The surface that this binder covered on flavin reductase from Bacteroidota was formed by a short stretch of helix, parts of neighboring strands and the loops around them. It mixed aromatic rings with charged side chains and exposed backbone. The binder was a helical miniprotein of 92 residues. All structures described here were computed, and each effect on binding was a judgment drawn from a predicted interface, with nothing measured.

Target sequence: MLKRLLKRSEYDALEQRYRTQYFNSIVGHKNICLIGTKDFQDRTNLAIFNSLVHIGSNPPLLGIIFRPDSVQRHTYENILSTKEYTVNLIAESDIAAAHQTAARYLREQSEFDQTGLDAEYLKGFHAPLVASSPIAIGVAFRNNIAIPLNGTNLVIGEVQWIKYPEEIVAPDGFADLTKAGIVGCIGLDAYTRGTLVQRFEYAKPDKPPRIKS

Starting binder: SSNREEDENNFVGRLVYRFLEGESIDDYLESFRDVHPNDSDYIIDFILALLEKVMEVSGSEANVERLVEVMKKYFTPEQVQAALEEFRRRRQ

Predicted structure:
Amino acid sequence: MLKRLLKRSEYDALEQRYRTQYFNSIVGHKNICLIGTKDFQDRTNLAIFNSLVHIGSNPPLLGIIFRPDSVQRHTYENILSTKEYTVNLIAESDIAAAHQTAARYLREQSEFDQTGLDAEYLKGFHAPLVASSPIAIGVAFRNNIAIPLNGTNLVIGEVQWIKYPEEIVAPDGFADLTKAGIVGCIGLDAYTRGTLVQRFEYAKPDKPPRIKS
Amino acid sequence: SSNREEDENNFVGRLVYRFLEGESIDDYLESFRDVHPNDSDYIIDFILALLEKVMEVSGSEANVERLVEVMKKYFTPEQVQAALEEFRRRRQ
């Protein structure tokens, strides 16, 4: 397969819509999720994000990149002001509704209502989760880190609860998301179904790779 | 009176219970101000929601007055006064 070298000056010269599609897709598969929030007036919000990142497991921290001057503004404001949100992994059957949450709705137009995805609430947690989501995570806001290079913000939250199907978790704790119909994404608009290729034992420098049984 | 179980699933309700039980709400107020710096009407609505919930839950003008003093640390005199005027108007 012949490869092209694209230098930065050539990248900068690309047409804007082409460049956006190219860069968002070429850098790899992304975690896609819906973020559920509610403001102090009980107006709900639901927005799709492809920037979910695992930061650590002790304490359990998740990160998301926000652009506050975009359609993500309502989600960002709700998280910072009310300090609770949900992260909802997306079932394959929900991808059309999930994608539609990216439309430019007014604050008064809840994406739950506009897409037909149902909100669900857990006792003691005010942010809605997506009822049809196979895995929903309750998160408490912890830190908002500005990234001056491009004007984005990294929002860091600490996991408070996880609602998940027990049957996808192996005896060693591994959660096989491919058994739950959970989608990933490439770029901004392409949704992917995962296939588990292979698990390996912990890597050691003096041993060849070993397949986990 | 209010329904505490319902209020615990509501941000304003949880904040008010935190306040009435002697816990600090300063971080929440500061964050709200900083996130909505150009939306004075929204800030006024937020102050009003807290004033009404404190009165609803506690029945105490003293607790309303105490909340007002905390609010003055984070919001402008104009914002606090506007919320107070509306609060008093609604109680007539």

In the starting model, the binder's Phe11, Val12, Phe32, Tyr42, Asp45, Phe46 and Ala49 surrounded the target's Phe40. The binder's second helix ran past target residues Glu77 to Lys83, while its Asn9 and Arg14 reached the target loop around Gly124. Each step applied a set of swaps to the working design, the best one found up to that point.

Once Phe11His/Val35Ile/Asp45Asn was introduced, the binder was predicted to become much weaker. It could no longer be placed reliably on the target. Phe11 had lain against the target's Phe40, Thr82 and His126, Val35 against Glu77 and Leu80, and Asp45 against Phe40. A smaller, more polar histidine may have filled the place of Phe11 poorly, but the three swaps could not be judged separately.

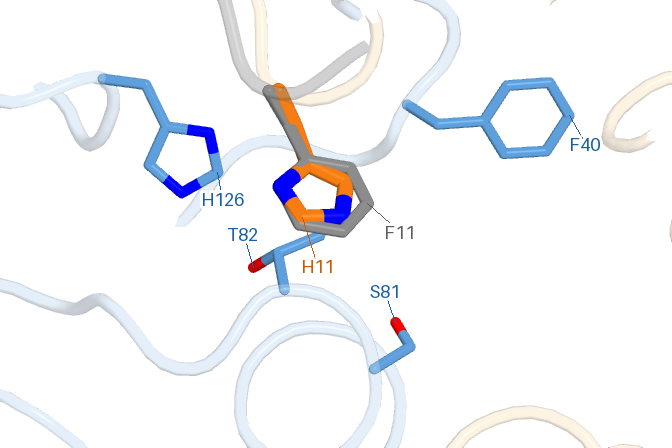
Phe11His, laid onto the earlier pose beside target Phe40, Ser81, Thr82 and His126, with the old side chain gray, the new one orange and the target's residues blue. Here and below, any dashes link polar atoms that lie close in one sampled model; a bond that most other predictions lack is treated as absent in the text.

The Ser2His/Asn10Ser/Asp45Leu variant was expected to bind far more strongly than the starting design. Position 2 made no lasting contact before or after. Ser10 gave up the hydrogen bond from Asn10 to the target's Asp42 and only grazed Asp42 and His126. Leu45 met the target's Phe40 as the aspartate had, and a hydrocarbon side chain plausibly suited that ring better than a carboxylate, which is costly to shield from water.

The binder's first loop also shifted its contacts. Glu8 now lay against the target's Lys123 and made a backbone hydrogen bond with Phe125, while Asn9 lost its bond to Gly124 and came to rest on Tyr121. No single swap could be credited, and all three entered the working design.

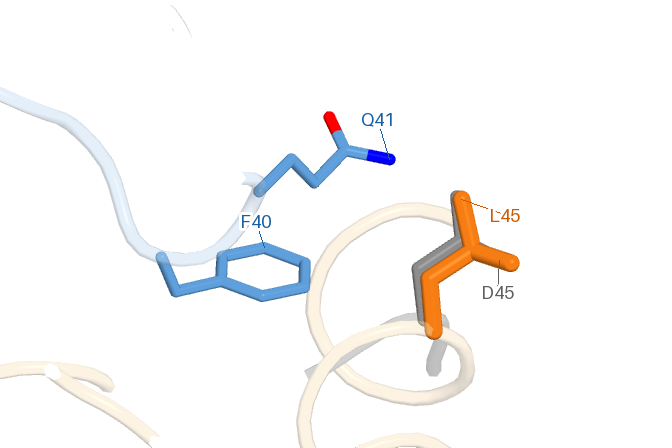
Asp45Leu beside target Phe40 and Gln41.

With Asn9Gln/Phe32Leu in place, the binder was predicted to bind the target less readily. Asn9 had formed hydrogen bonds to the backbone of the target's Leu122 and Phe125. Glutamine lost these, although it kept the backbone bond to Lys38 and the contact with Tyr121, so its extra methylene probably put the amide out of register. The binder's Glu8 also lost its hold on this loop, and Arg14 no longer rested against Gly124. Leu32, meanwhile, only brushed the target's Phe40, which the larger phenylalanine had pressed against.

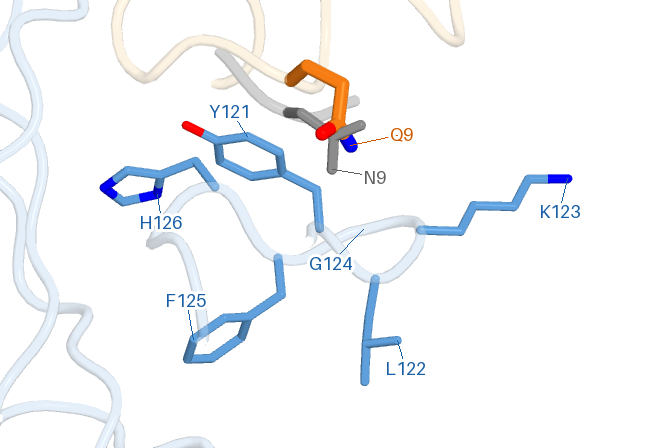
Asn9Gln beside the target loop from Tyr121 to His126.

Next Arg14Tyr/Ser31Tyr/Phe46Met was examined, and predicted binding was greatly diminished. No dependable arrangement of the complex emerged. Arg14 had made a salt bridge with the target's Glu84 and hydrogen bonds to His126 and the Gly124 backbone, a network that an uncharged tyrosine could hardly reproduce. The small Ser31 had bonded to the target's Lys83, and Phe46 had touched Phe40. Any of these swaps might have been responsible.

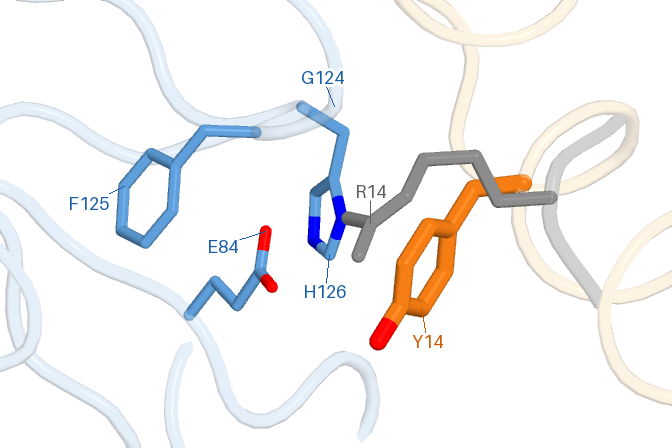
Arg14Tyr with target Glu84, Gly124, Phe125 and His126.

Once Glu8Asn/Phe11Ser was made, the modelled binder became far weaker, and its position on the target was uncertain. Glu8 had offered a negative charge near the target's Lys123, which asparagine lacked. Serine removed the ring that had spanned the target's Phe40, Thr82 and His126. That loss of nonpolar bulk seemed the likelier cause, though it was not tested alone.

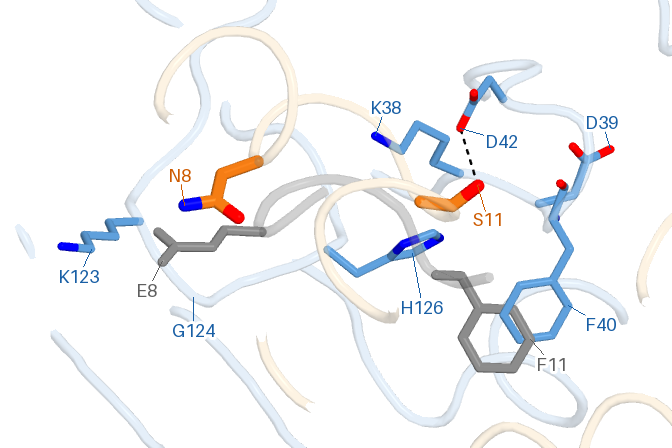
Phe11Ser and Glu8Asn with target residues including Phe40, Lys123 and His126.

The Phe46Val/Ala49Met variant was expected to bind much more weakly than the working design, and it yielded no trustworthy bound structure. Both original residues had bordered the target's Phe40 from the third helix. Shrinking one while enlarging the other may have left a gap on one side of the ring and crowded it on another.

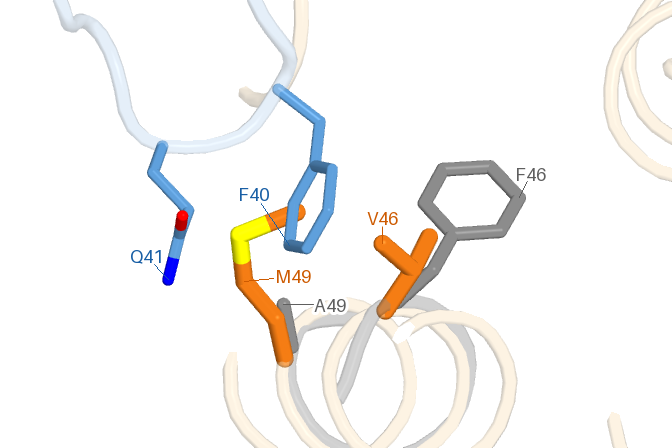
Ala49Met and Phe46Val, laid onto the earlier pose near target Phe40 and Gln41.

Carrying Asp27Glu/Phe46Leu, the binder was predicted to bind far less readily. This time the complex could still be inspected. Position 27 only skimmed the target's Lys83 with either acid, and Leu46 still touched Phe40. However, the binder's Ala49 lost contact with that ring, and Glu8 lost its backbone bond to the target's Phe125. These modest differences did not fully explain so large a fall, but they suggested that the aromatic ring at position 46 helped to seat the binder.

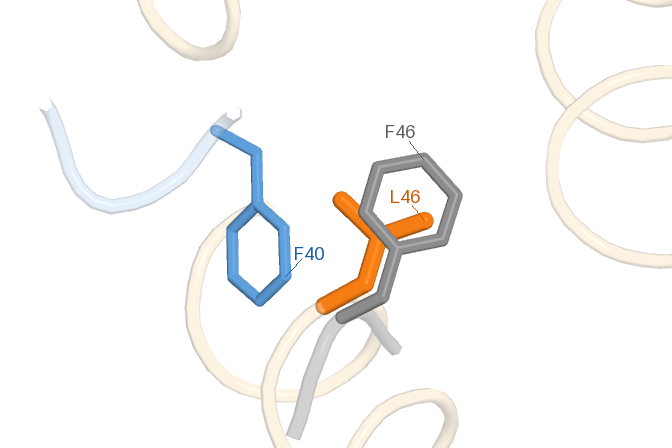
Phe46Leu beside target Phe40.

When Asn9Val/Arg14Phe/His36Ala was examined, computed binding dropped steeply. The binder found no convincing placement. Valine and phenylalanine lacked the polar groups through which Asn9 and Arg14 had engaged the target's loop backbone and Glu84, and alanine removed the ring that had leaned on Glu77. Nonpolar residues were probably poor partners for this polar part of the site.

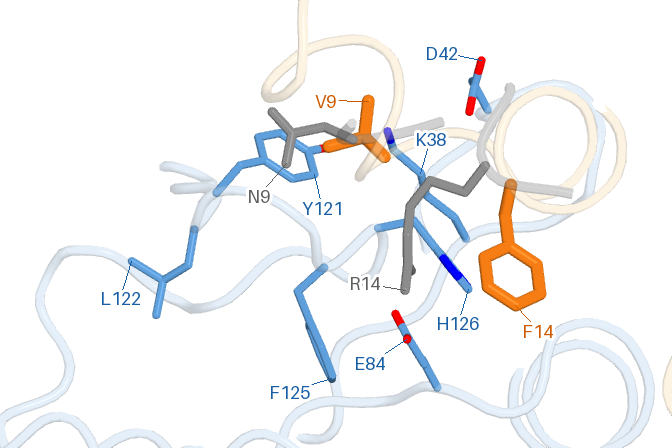
Asn9Val and Arg14Phe, laid onto the earlier pose near target residues including Glu84, Leu122, Phe125 and His126.

Once Asn9Gln/Tyr42Asn was introduced, the binder was again predicted to become much weaker. Its bound position could not be established. Glutamine at position 9 had earlier appeared in a variant that lost hydrogen bonds to the target loop yet stayed docked. Here the binder also gave up the Tyr42 ring that had flanked the target's Phe40, and the two losses may have compounded each other.

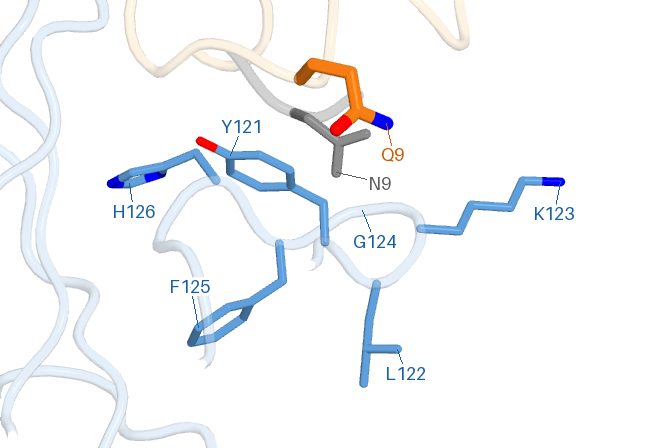
Asn9Gln, laid onto the earlier pose along target Tyr121 to His126.

The Asn9Ile/Tyr28Asp/Phe46Ile variant was expected to show far weaker binding than the working design, with no reliable docking. Isoleucine could not supply the side-chain hydrogen bonds of Asn9. Aspartate offered a charge complementary to the target's Lys83 but removed the broad face that Tyr28 had laid against it. Phe46 was once more replaced by a nonaromatic residue beside the target's Phe40, so several explanations remained open.

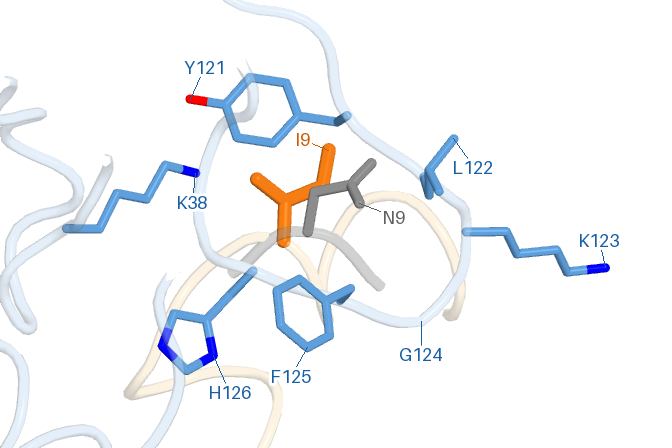
Asn9Ile, laid onto the earlier pose near target Lys38 and Tyr121 to His126.

Given Asn9Thr/Val35Trp, the binder was predicted to bind much less readily. The resulting complex was too uncertain to interpret. Threonine was polar, but its short, branched side chain probably could not match the bonds from Asn9 to the target's Leu122 and Phe125. Tryptophan may also have been too large for the place Val35 had occupied against the target's Glu77 and Leu80.

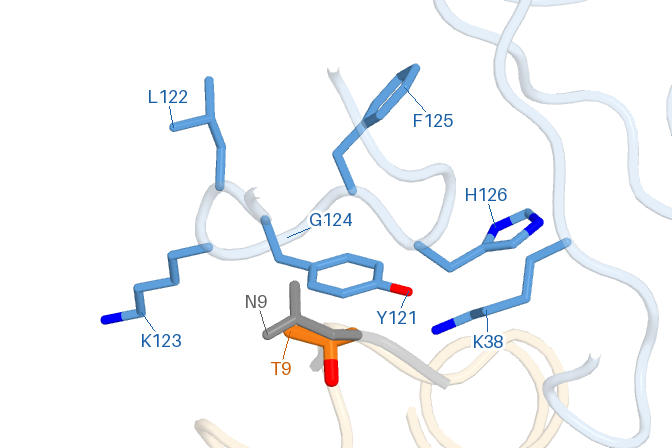
Asn9Thr with target Lys38 and Tyr121 to His126.

Then Glu5Asp/Glu8Asp was examined, and predicted binding was enhanced. Both swaps shortened an acidic side chain and kept its charge. Position 5 had no persistent contact in either form. Asp8 stayed against the target's Lys123 but dropped the backbone bond that Glu8 had made with Phe125. The shorter residues may have suited the shape of the binder's loop, though the contacts did not explain the gain. The pair was carried into the working design.

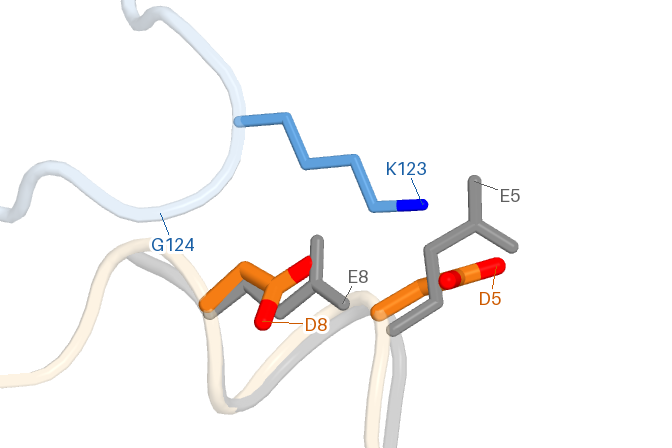
Glu8Asp and Glu5Asp with target Lys123 and Gly124.

Once Ser31Thr/Tyr42Gln/Leu45Val was made, the modelled binder became weaker. Thr31 kept the hydrogen bond to the target's Lys83 and added a contact with Leu80, and the binder's Ser10 gained a bond to the target's Asp42. However, Gln42 lost the hydrogen bonds that Tyr42 made in the working design to the target's Asp39 and Arg43. Gln42 and Val45 both still touched Phe40, but the binder's Ala49 no longer did. A thinner enclosure around that ring, together with the lost bonds, probably outweighed the additions.

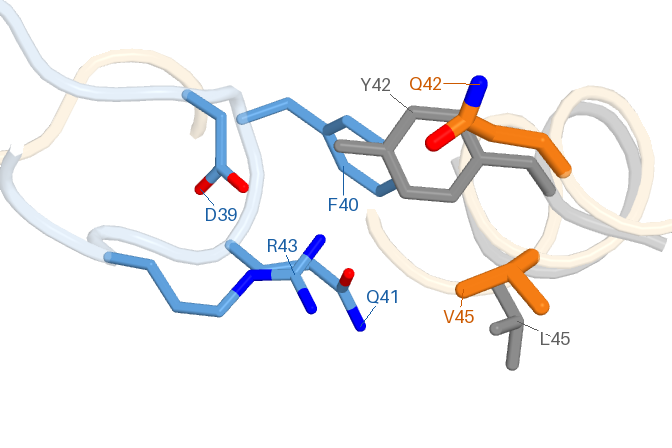
Tyr42Gln and Leu45Val beside target Asp39, Phe40, Gln41 and Arg43.

The Ser24Asp/Leu29Phe variant was expected to bind more strongly than the working design. Neither position held a lasting contact with the target before or after, so the interface offered no direct explanation. Aspartate might have capped the start of the second helix, or phenylalanine might have improved the binder's internal packing, but both ideas were conjecture. These swaps were retained.

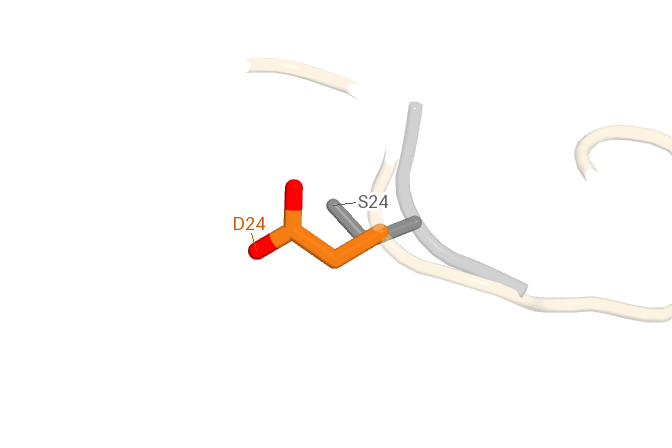
Ser24Asp, with no target residue close enough to be drawn.

With Phe11Trp/Tyr28Phe/Val35Asn in place, the binder was predicted to bind far less readily. It no longer settled into a credible complex. Tryptophan may have overfilled the space that Phe11 occupied among the target's Phe40, Thr82 and His126. Position 28 lost its hydroxyl beside the target's Lys83, and position 35 brought a polar amide to Leu80. Their separate shares in the loss were unknown.

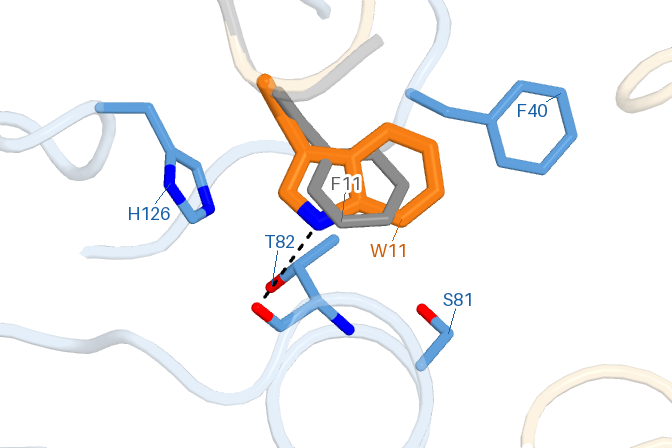
Phe11Trp beside target Phe40, Ser81, Thr82 and His126.

The best design overall therefore carried Ser2His/Glu5Asp/Glu8Asp/Asn10Ser/Ser24Asp/Leu29Phe/Asp45Leu. It was predicted to bind far better than the starting design, through a confidently modelled interface.

Final binder: SHNRDEDDNSFVGRLVYRFLEGEDIDDYFESFRDVHPNDSDYIILFILALLEKVMEVSGSEANVERLVEVMKKYFTPEQVQAALEEFRRRRQ

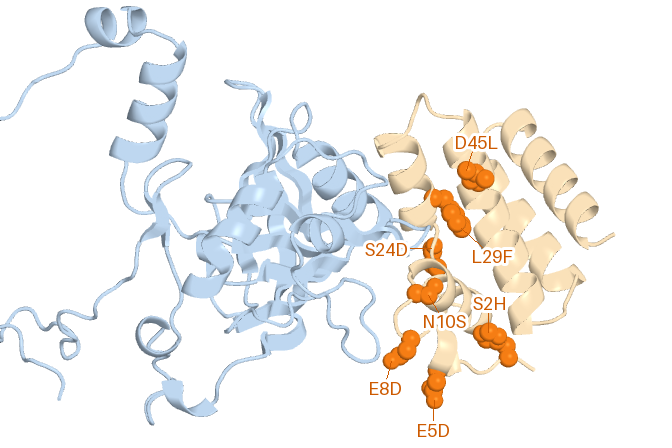
The whole final complex, with the target pale blue, the binder pale orange and the side chains that differ from the start shown as orange spheres.

The predictions favored, above all, a close, largely nonpolar enclosure for the target's Phe40. The binder supplied it with phenylalanines at 11, 32 and 46, valine at 12, leucine at 45 and a small alanine at 49, together with Tyr42, which also bonded to the target's Asp39 and Arg43. The target loop from Tyr121 to His126 was best served by polar side chains of the appropriate reach: a short acid at binder position 8, asparagine at 9, and arginine at 14, which also paired with the target's Glu84. Along the binder's second helix, the favored design kept Tyr28 and Ser31 at the target's Lys83, and a compact Val35 with His36 at the patch formed by Glu77 and Leu80.

The predictions disfavored thinning the aromatic wall around the target's Phe40, replacing the binder's Asn9 or Arg14, and changing the size or polarity of its Phe11 or Val35. Every swap came with others, so these preferences were inferences, best supported at binder positions 9, 11, 35 and 46, where several different replacements all belonged to variants with weaker predicted binding.